Biochemist: The site on this bacterial acyl-CoA thioesterase combines a strand edge, aromatic and aliphatic side chains, and several arginines. How does a 65-residue minibinder satisfy backbone hydrogen bonds, greasy surface and charge all at once?

The target is: MPRDTNQYGTIFGGVILSWIDQAGFVEARRHGAHRWVTAALDRVDFVAPVGLGDIVNFYTRTVRMGTKSVTVEVDVEVDRYATGQCVRVTTATTTMVAVGPDGKAIPFSSPPTATTPETSR

The starting binder is: RELPEDQSIFIQDPDLPYILGKERIKNENGEKEIVFRLVVFEDGEVVKYKYVGKDEKKARKYLER

Co-folded model of the target and the binder:
Amino acid sequence: MPRDTNQYGTIFGGVILSWIDQAGFVEARRHGAHRWVTAALDRVDFVAPVGLGDIVNFYTRTVRMGTKSVTVEVDVEVDRYATGQCVRVTTATTTMVAVGPDGKAIPFSSPPTATTPETSR
Amino acid sequence: RELPEDQSIFIQDPDLPYILGKERIKNENGEKEIVFRLVVFEDGEVVKYKYVGKDEKKARKYLER
Repeated sequence: MPRDTNQYGTIFGGVILSWIDQAGFVEARRHGAHRWVTAALDRVDFVAPVGLGDIVNFYTRTVRMGTKSVTVEVDVEVDRYATGQCVRVTTATTTMVAVGPDGKAIPFSSPPTATTPETSR
Repeated sequence: RELPEDQSIFIQDPDLPYILGKERIKNENGEKEIVFRLVVFEDGEVVKYKYVGKDEKKARKYLER
């Protein structure tokens, strides 16, 4: 599997942002099985790198609910492969918007219209 | 750390083709519970959710390589 690292063996920030976006999406789906699109992504700063072999933990919390949107706070920590220590990487906030089949925002209380992957539960 | 009642965790091992979620849900009785699911993304979209149980020790075996 290809590695998304720079010349120093650290994961590119853009890759970590894409993982944050994915975590936000999964958290948003707890409020309704819709298509959810990212409307905004704010982060503070990357205060530690993510290296080869590190495992990344995304702690998610819904911190605000609108009618058509939710705002998810994502705390990112890494378990260092080499040391086993847990280190904070960043905190980001992503705003997810529920959309209908036409791509327009809908209240997430609406009946779901998205085709979802198979789930066993 | 302990997982607060309003929080879930998603564990990404870049060498694995899936993410392990420890998710807080409401069951059919309206009670909150923790379940574990594997989540697979392709091209920025979820292509698979797979329920893997409520037992954390068994679920975390999916993180072993």

Structural biologist: Every structure and outcome here comes from computation rather than experiment. The binder's first strand pairs with the backbone of target V56, F58 and T60, while its later strands cover the target helix carrying F25 and V26. Replacements are always in the binder, and each variant is compared with the parent sequence, meaning the best design so far.

Biochemist: Take Q7→N + Q12→L. Binder Q7 rests against target T60 and R61, while Q12 touches target W19 and F58 and pairs with the V56 backbone.

Structural biologist: That variant is far inferior by the score, and it has no reliable placement on the target. Leucine may fit poorly beside the aromatic rings, or asparagine may be too short; the effects cannot be separated.

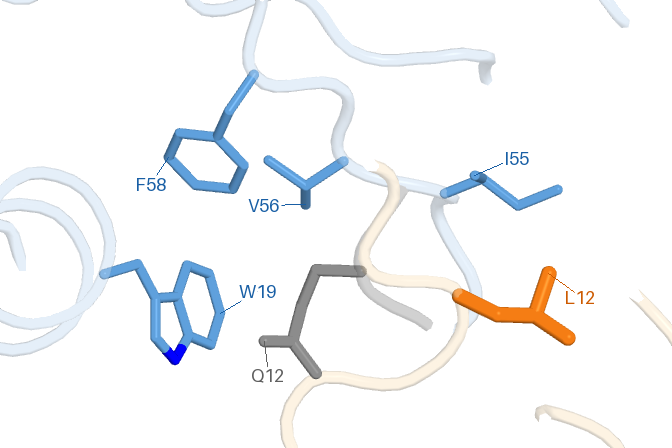
Q12→L near target W19, V56 and F58, with the old side chain gray, the new one orange and target residues blue. Dashes in these pictures mark polar contacts in a single prediction; the description keeps to bonds found in a majority of the models.

Biochemist: What about D6→E + Y51→R? The aspartate forms a salt bridge with target R61, and the tyrosine lies against target S120 and R121.

Structural biologist: By the score it is inferior, with an uncertain binding mode. Glutamate keeps the charge but alters its reach, and the new arginine might be repelled by target R121.

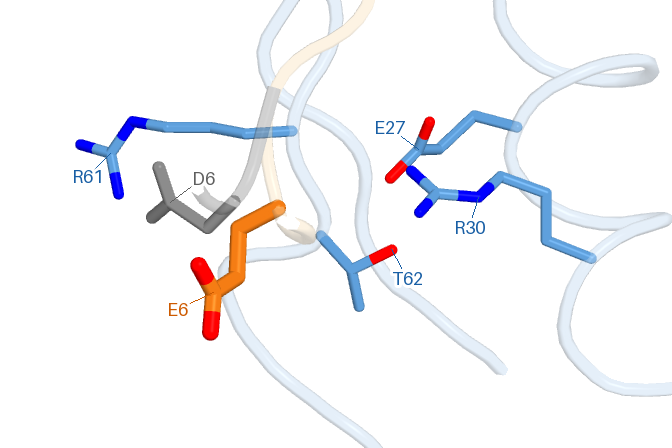
D6→E with target E27, R30 and R61.

Biochemist: Binder R24 has a backbone hydrogen bond to target R30, and K48 grazes target P117. How does R24→Q + K48→G fare?

Structural biologist: It is inferior by the score. No dependable contacts emerge, though glycine could loosen the binder's fourth strand by making the backbone more flexible.

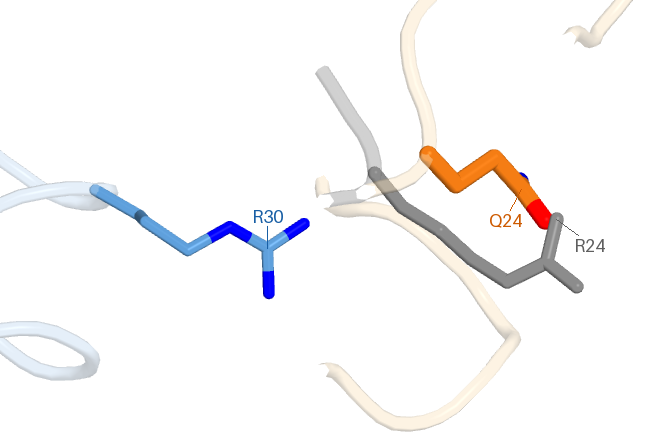
R24→Q beside target R30.

Biochemist: And N27→Y + K54→W? The asparagine has no consistent partner, and the lysine sits near the like charge of target R121.

Structural biologist: This pair is inferior by the score, and its position is unresolved. Any relief of repulsion may be outweighed by the difficulty of accommodating bulky rings.

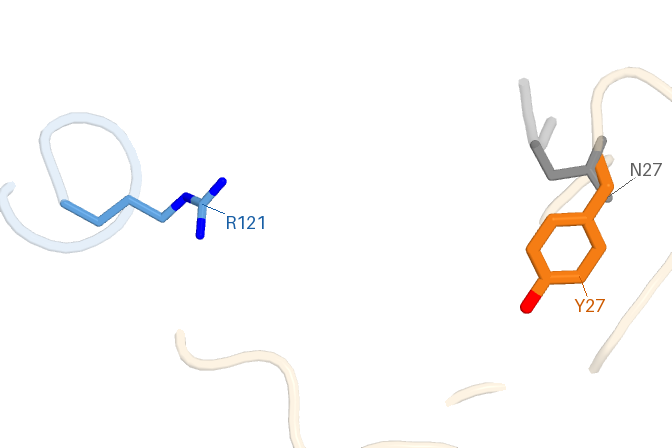
N27→Y with target R121.

Biochemist: Consider I9→S + F41→R. The isoleucine leans on target N57 and Y59, and the phenylalanine covers target Q22, F25 and V26.

Structural biologist: The result is far inferior by the score, without a trustworthy complex. Serine offers little packing surface and arginine brings charge to a largely nonpolar patch, so either could be responsible.

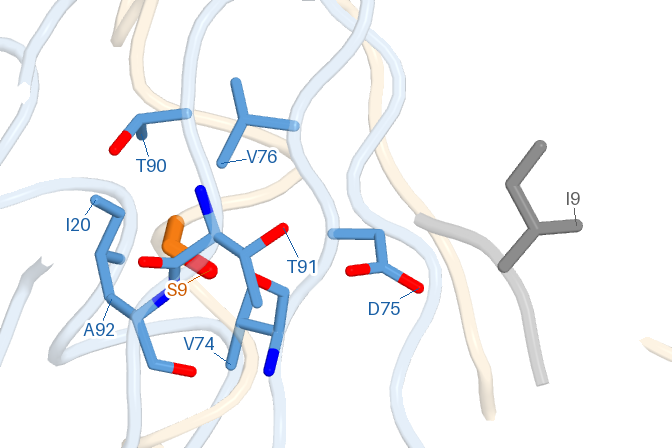
I9→S, overlaid on the parent's pose, with target V74, D75 and V76.

Biochemist: What happens with Q7→N + Y51→E? The glutamine contacts target T60 and R61, and the tyrosine target S120 and R121.

Structural biologist: It comes out inferior by the score. An acid might be expected to suit target R121, but the model is too uncertain to show a pairing. Losing the ring or shortening the amide side chain may cost packing.

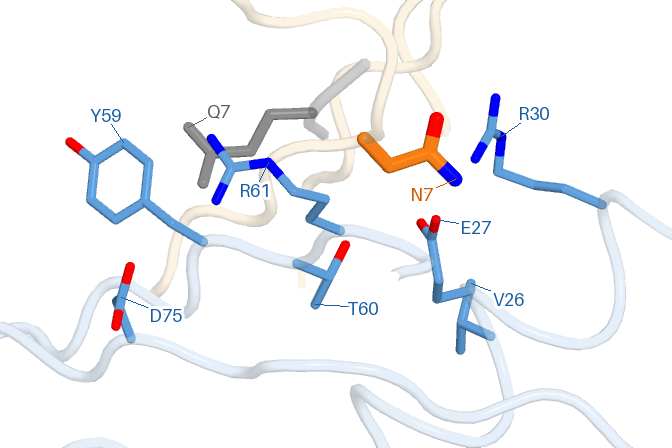
Q7→N, overlaid on the parent's pose, with target Y59, T60 and R61.

Biochemist: Binder P14, in a loop, touches target W19, and F41 sits on target Q22, F25 and V26. What does P14→M + F41→Y do?

Structural biologist: It is about level by the score, so the starting design remains the parent sequence. Methionine reaches target I11, W19 and V56, and tyrosine meets target W19 and Q22. Losses elsewhere may offset that, including binder D6's salt bridge and L3's contact with target Y59.

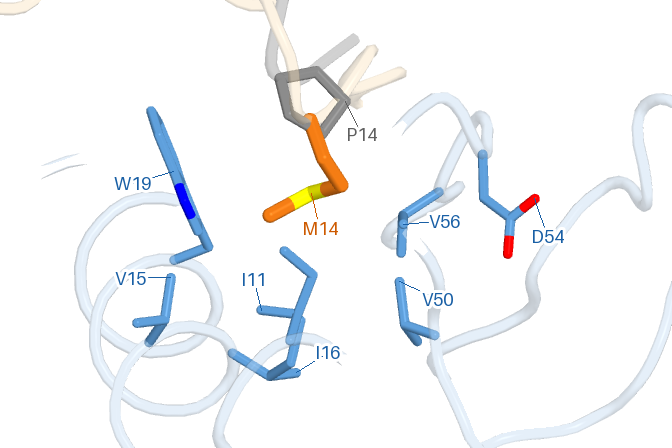
P14→M among target I11, W19 and V56.

Biochemist: How about F10→Y + Q12→V in the first strand? The ring lies on target V26 and T60, and the glutamine on target W19 and F58.

Structural biologist: This variant is superior by the score and becomes the parent sequence. Both residues keep those partners and their backbone pairing, and binder S8 gains a hydrogen bond to target R30. Valine's β-branched, nonpolar side chain plausibly suits a strand beside aromatic rings, although tyrosine may contribute too.

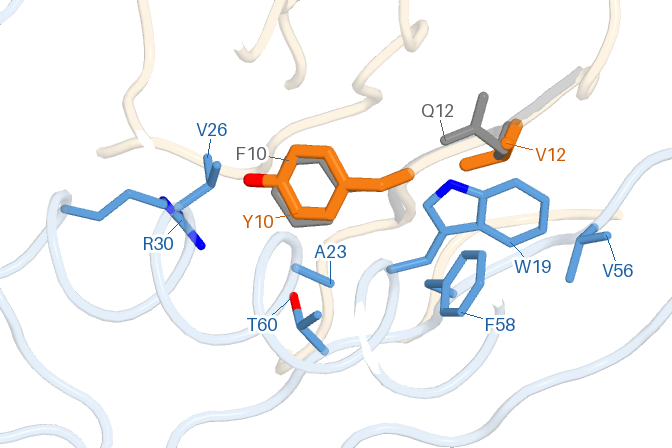
F10→Y + Q12→V with target W19, V26, F58 and T60.

Biochemist: Then Y10→L + E23→A? The tyrosine contacts target V26 and T60, while the glutamate only brushes target V26 and R30.

Structural biologist: By the score, that is far inferior, and no convincing arrangement appears. Leucine may not fill the ring's space, and alanine removes a negative charge near target R30.

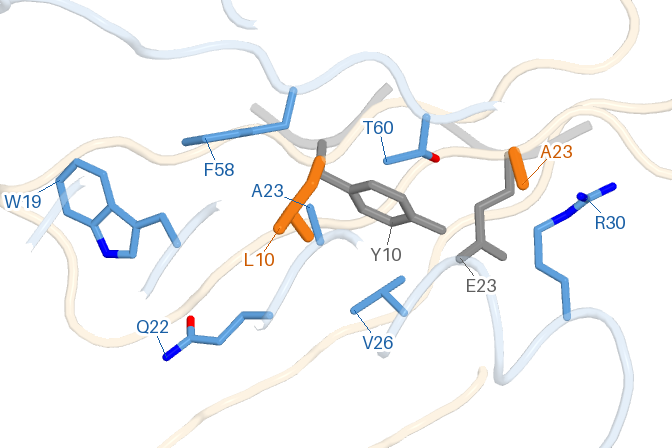
Y10→L + E23→A with target V26, R30 and T60.

Biochemist: Binder Q7 now touches target Y59, T60 and R61, and V39 just reaches target V26. What of Q7→F + V39→L?

Structural biologist: The score is essentially unchanged, and neither replacement is kept. Phenylalanine has the same neighbors as glutamine, and leucine settles against target V26. That fuller contact brings no evident net benefit.

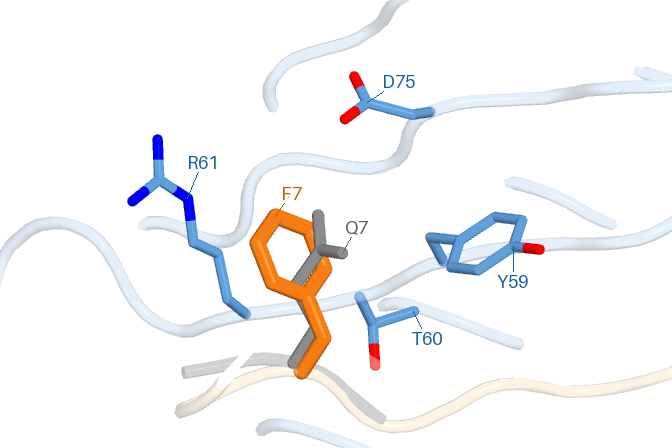
Q7→F beside target Y59, T60 and R61.

Biochemist: And D6→I + V12→E? The aspartate pairs with target R61, and the valine nestles against target W19 and F58.

Structural biologist: It is far inferior by the score, with no reliable docking geometry. Burying a carboxylate against aromatic rings is probably costly, and isoleucine cannot form a salt bridge.

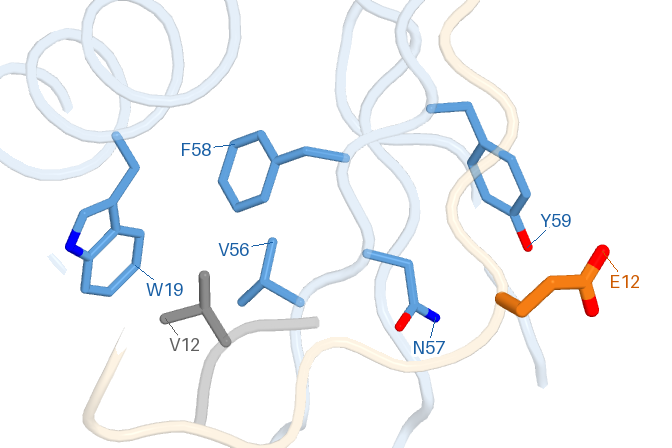
V12→E, overlaid on the parent's pose, with target W19, V56 and F58.

Biochemist: What comes of I9→Q + V46→L? The isoleucine rests on target N57 and Y59, and the valine, in the fourth strand, on target F25.

Structural biologist: That combination is far superior by the score, and both replacements carry forward. Glutamine hydrogen-bonds to target N57 and Y59 while still lying against the ring. Leucine extends from target F25 to R29 and P117, and binder E23 now presses on target R30. Better polar matching and longer nonpolar reach may both help.

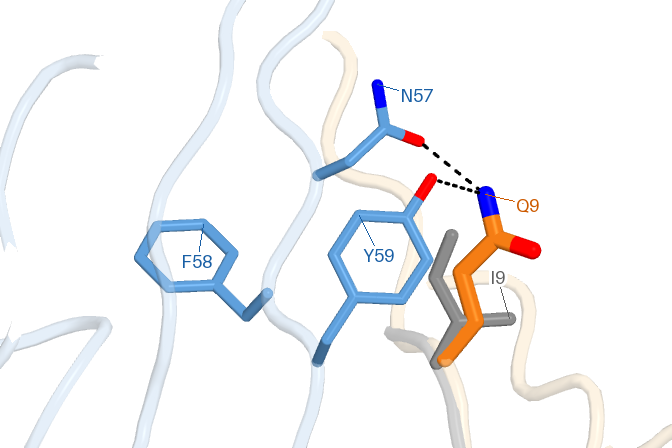
I9→Q with target N57, F58 and Y59.

Biochemist: Take D13→N + I25→E. The aspartate contacts target I55, and the isoleucine skims target R30.

Structural biologist: Superior by the score, this becomes the parent sequence. Asparagine stays on target I55, and the new glutamate only grazes target R121. Elsewhere, binder E23 forms a salt bridge with target R30 as S8 loses its bond there, and target R121 gains a salt bridge from binder E33 and packing from Y51. The benefit may therefore be indirect.

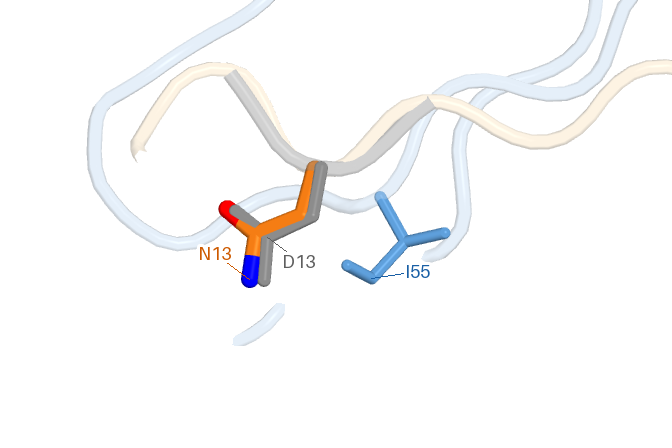
D13→N beside target I55.

Biochemist: What about Y10→P + V47→M? The tyrosine covers target V26 and T60 and pairs with the F58 backbone, while the valine lightly contacts target P117.

Structural biologist: The variant is far inferior by the score. The binder shifts, neither new residue holds a steady contact, and interactions with target R30, Y59 and R61 are lost. Proline lacks both the aromatic ring and a backbone NH for strand pairing, making it the likelier cause, though it is not tested alone.

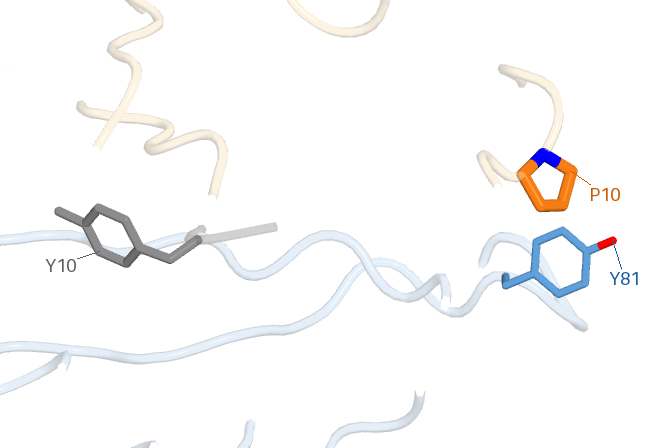
Y10→P, with the parent binder overlaid on the variant's pose and target Y81 drawn.

Biochemist: Binder D6 pairs with target R61, and Q9 hydrogen-bonds to target N57 and Y59. How does D6→I + Q9→I compare?

Structural biologist: It ranks as inferior by the score. Binder I6 only skirts target E27, T60 and T62, while I9 touches target Y59 without the hydrogen bonds. New bonds from binder S8 to target E27 and T60 apparently cannot make up for the lost polar contacts.

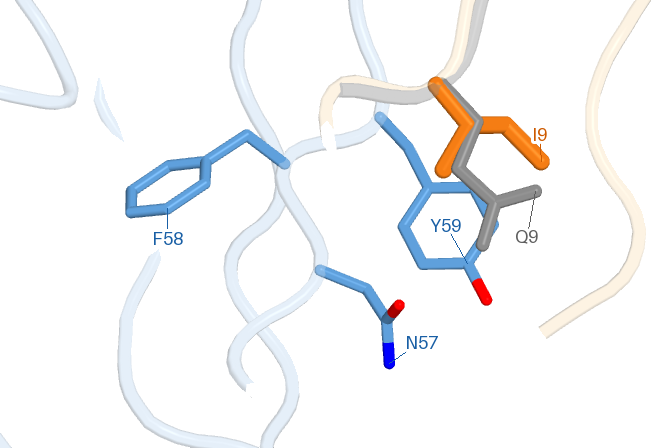
Q9→I with target N57, F58 and Y59.

Biochemist: And I11→L + R24→W? The isoleucine has glancing contact with target I55, V56 and N57, and the arginine has its backbone hydrogen bond to target R30.

Structural biologist: The score shows a near tie, so the parent sequence stays. Binder L11 and L63 settle on target I55, and the bond to target R30 survives, presumably because it needs no particular side chain. Binder D6's salt bridge and Q7's contact with target T60 disappear, perhaps cancelling the gains.

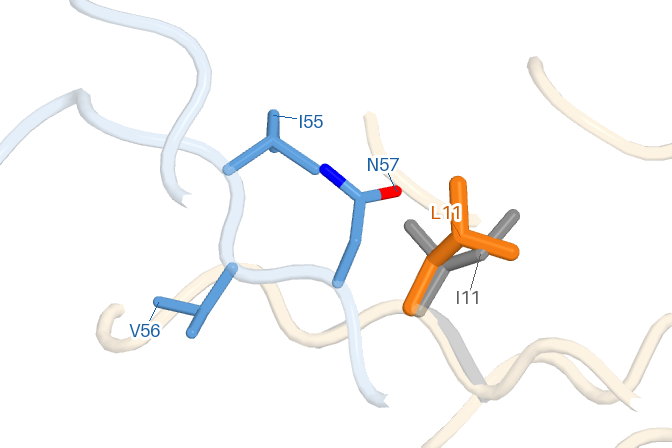
I11→L near target I55, V56 and N57.

Biochemist: What does D6→W + D15→W give? Binder D6 pairs with target R61, and D15 hardly reaches target M1 and R3.

Structural biologist: It is inferior by the score. Binder W6 lies on target R61 without the charge pairing, and W15 meets target M1 and L52. Binder Q7 loses its packing on target T60 and R61, suggesting that the added bulk disturbs that loop.

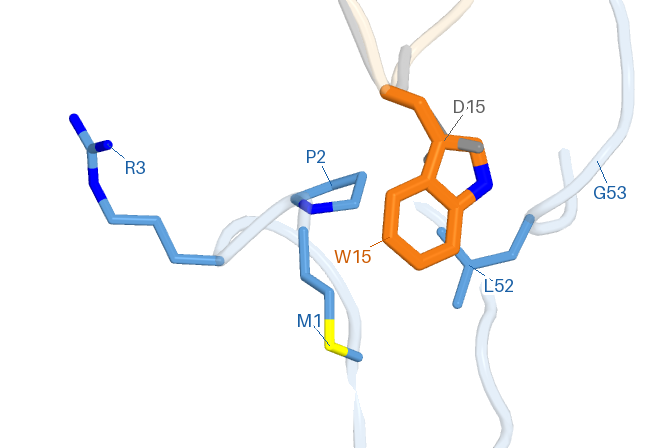
D15→W with target M1, R3 and L52.

Biochemist: Which design stands highest overall?

Structural biologist: The one carrying I9→Q + F10→Y + Q12→V + D13→N + I25→E + V46→L. It is far superior to the start by the score, and its interface is confidently predicted.

Its sequence is: RELPEDQSQYIVNPDLPYILGKEREKNENGEKEIVFRLVVFEDGELVKYKYVGKDEKKARKYLER

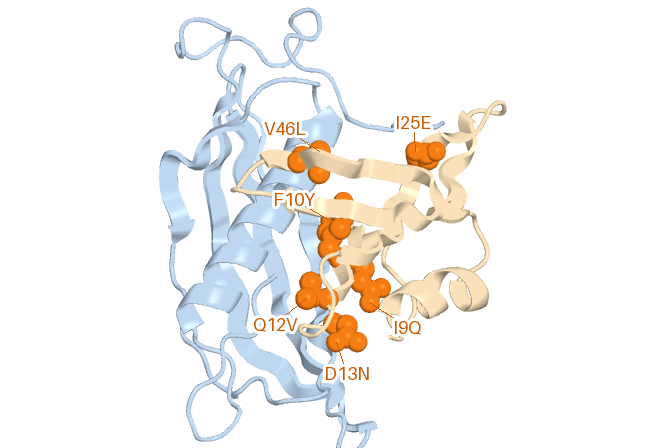
The final complex, with the target pale blue, the binder pale orange and side chains that differ from the start as orange spheres.

Biochemist: So what does this target want from a binder?

Structural biologist: The replacements come in pairs, so individual preferences are inferences. The predictions favor a strand whose positions 8, 10 and 12 pair with the backbone of target T60, F58 and V56. Along it, they favor glutamine at 9 for target N57 and Y59, an aromatic ring at 10 over target V26, and compact valine at 12 against target W19 and F58.

Around that strand, the favored binder has a neutral amide at 13, an aromatic at 41 and leucine at 46 by target F25, and acids at 6, 23 and 33 facing target R61, R30 and R121. Every variant replacing binder D6 is inferior, although its salt bridge can lapse in others without a net penalty.

The predictions argue against proline or leucine at 10, leucine or glutamate at 12, serine at 9, arginine at 41, glycine at 48 and charge at 51. Extra bulk around the rim brings no predicted advantage, even where it adds contact.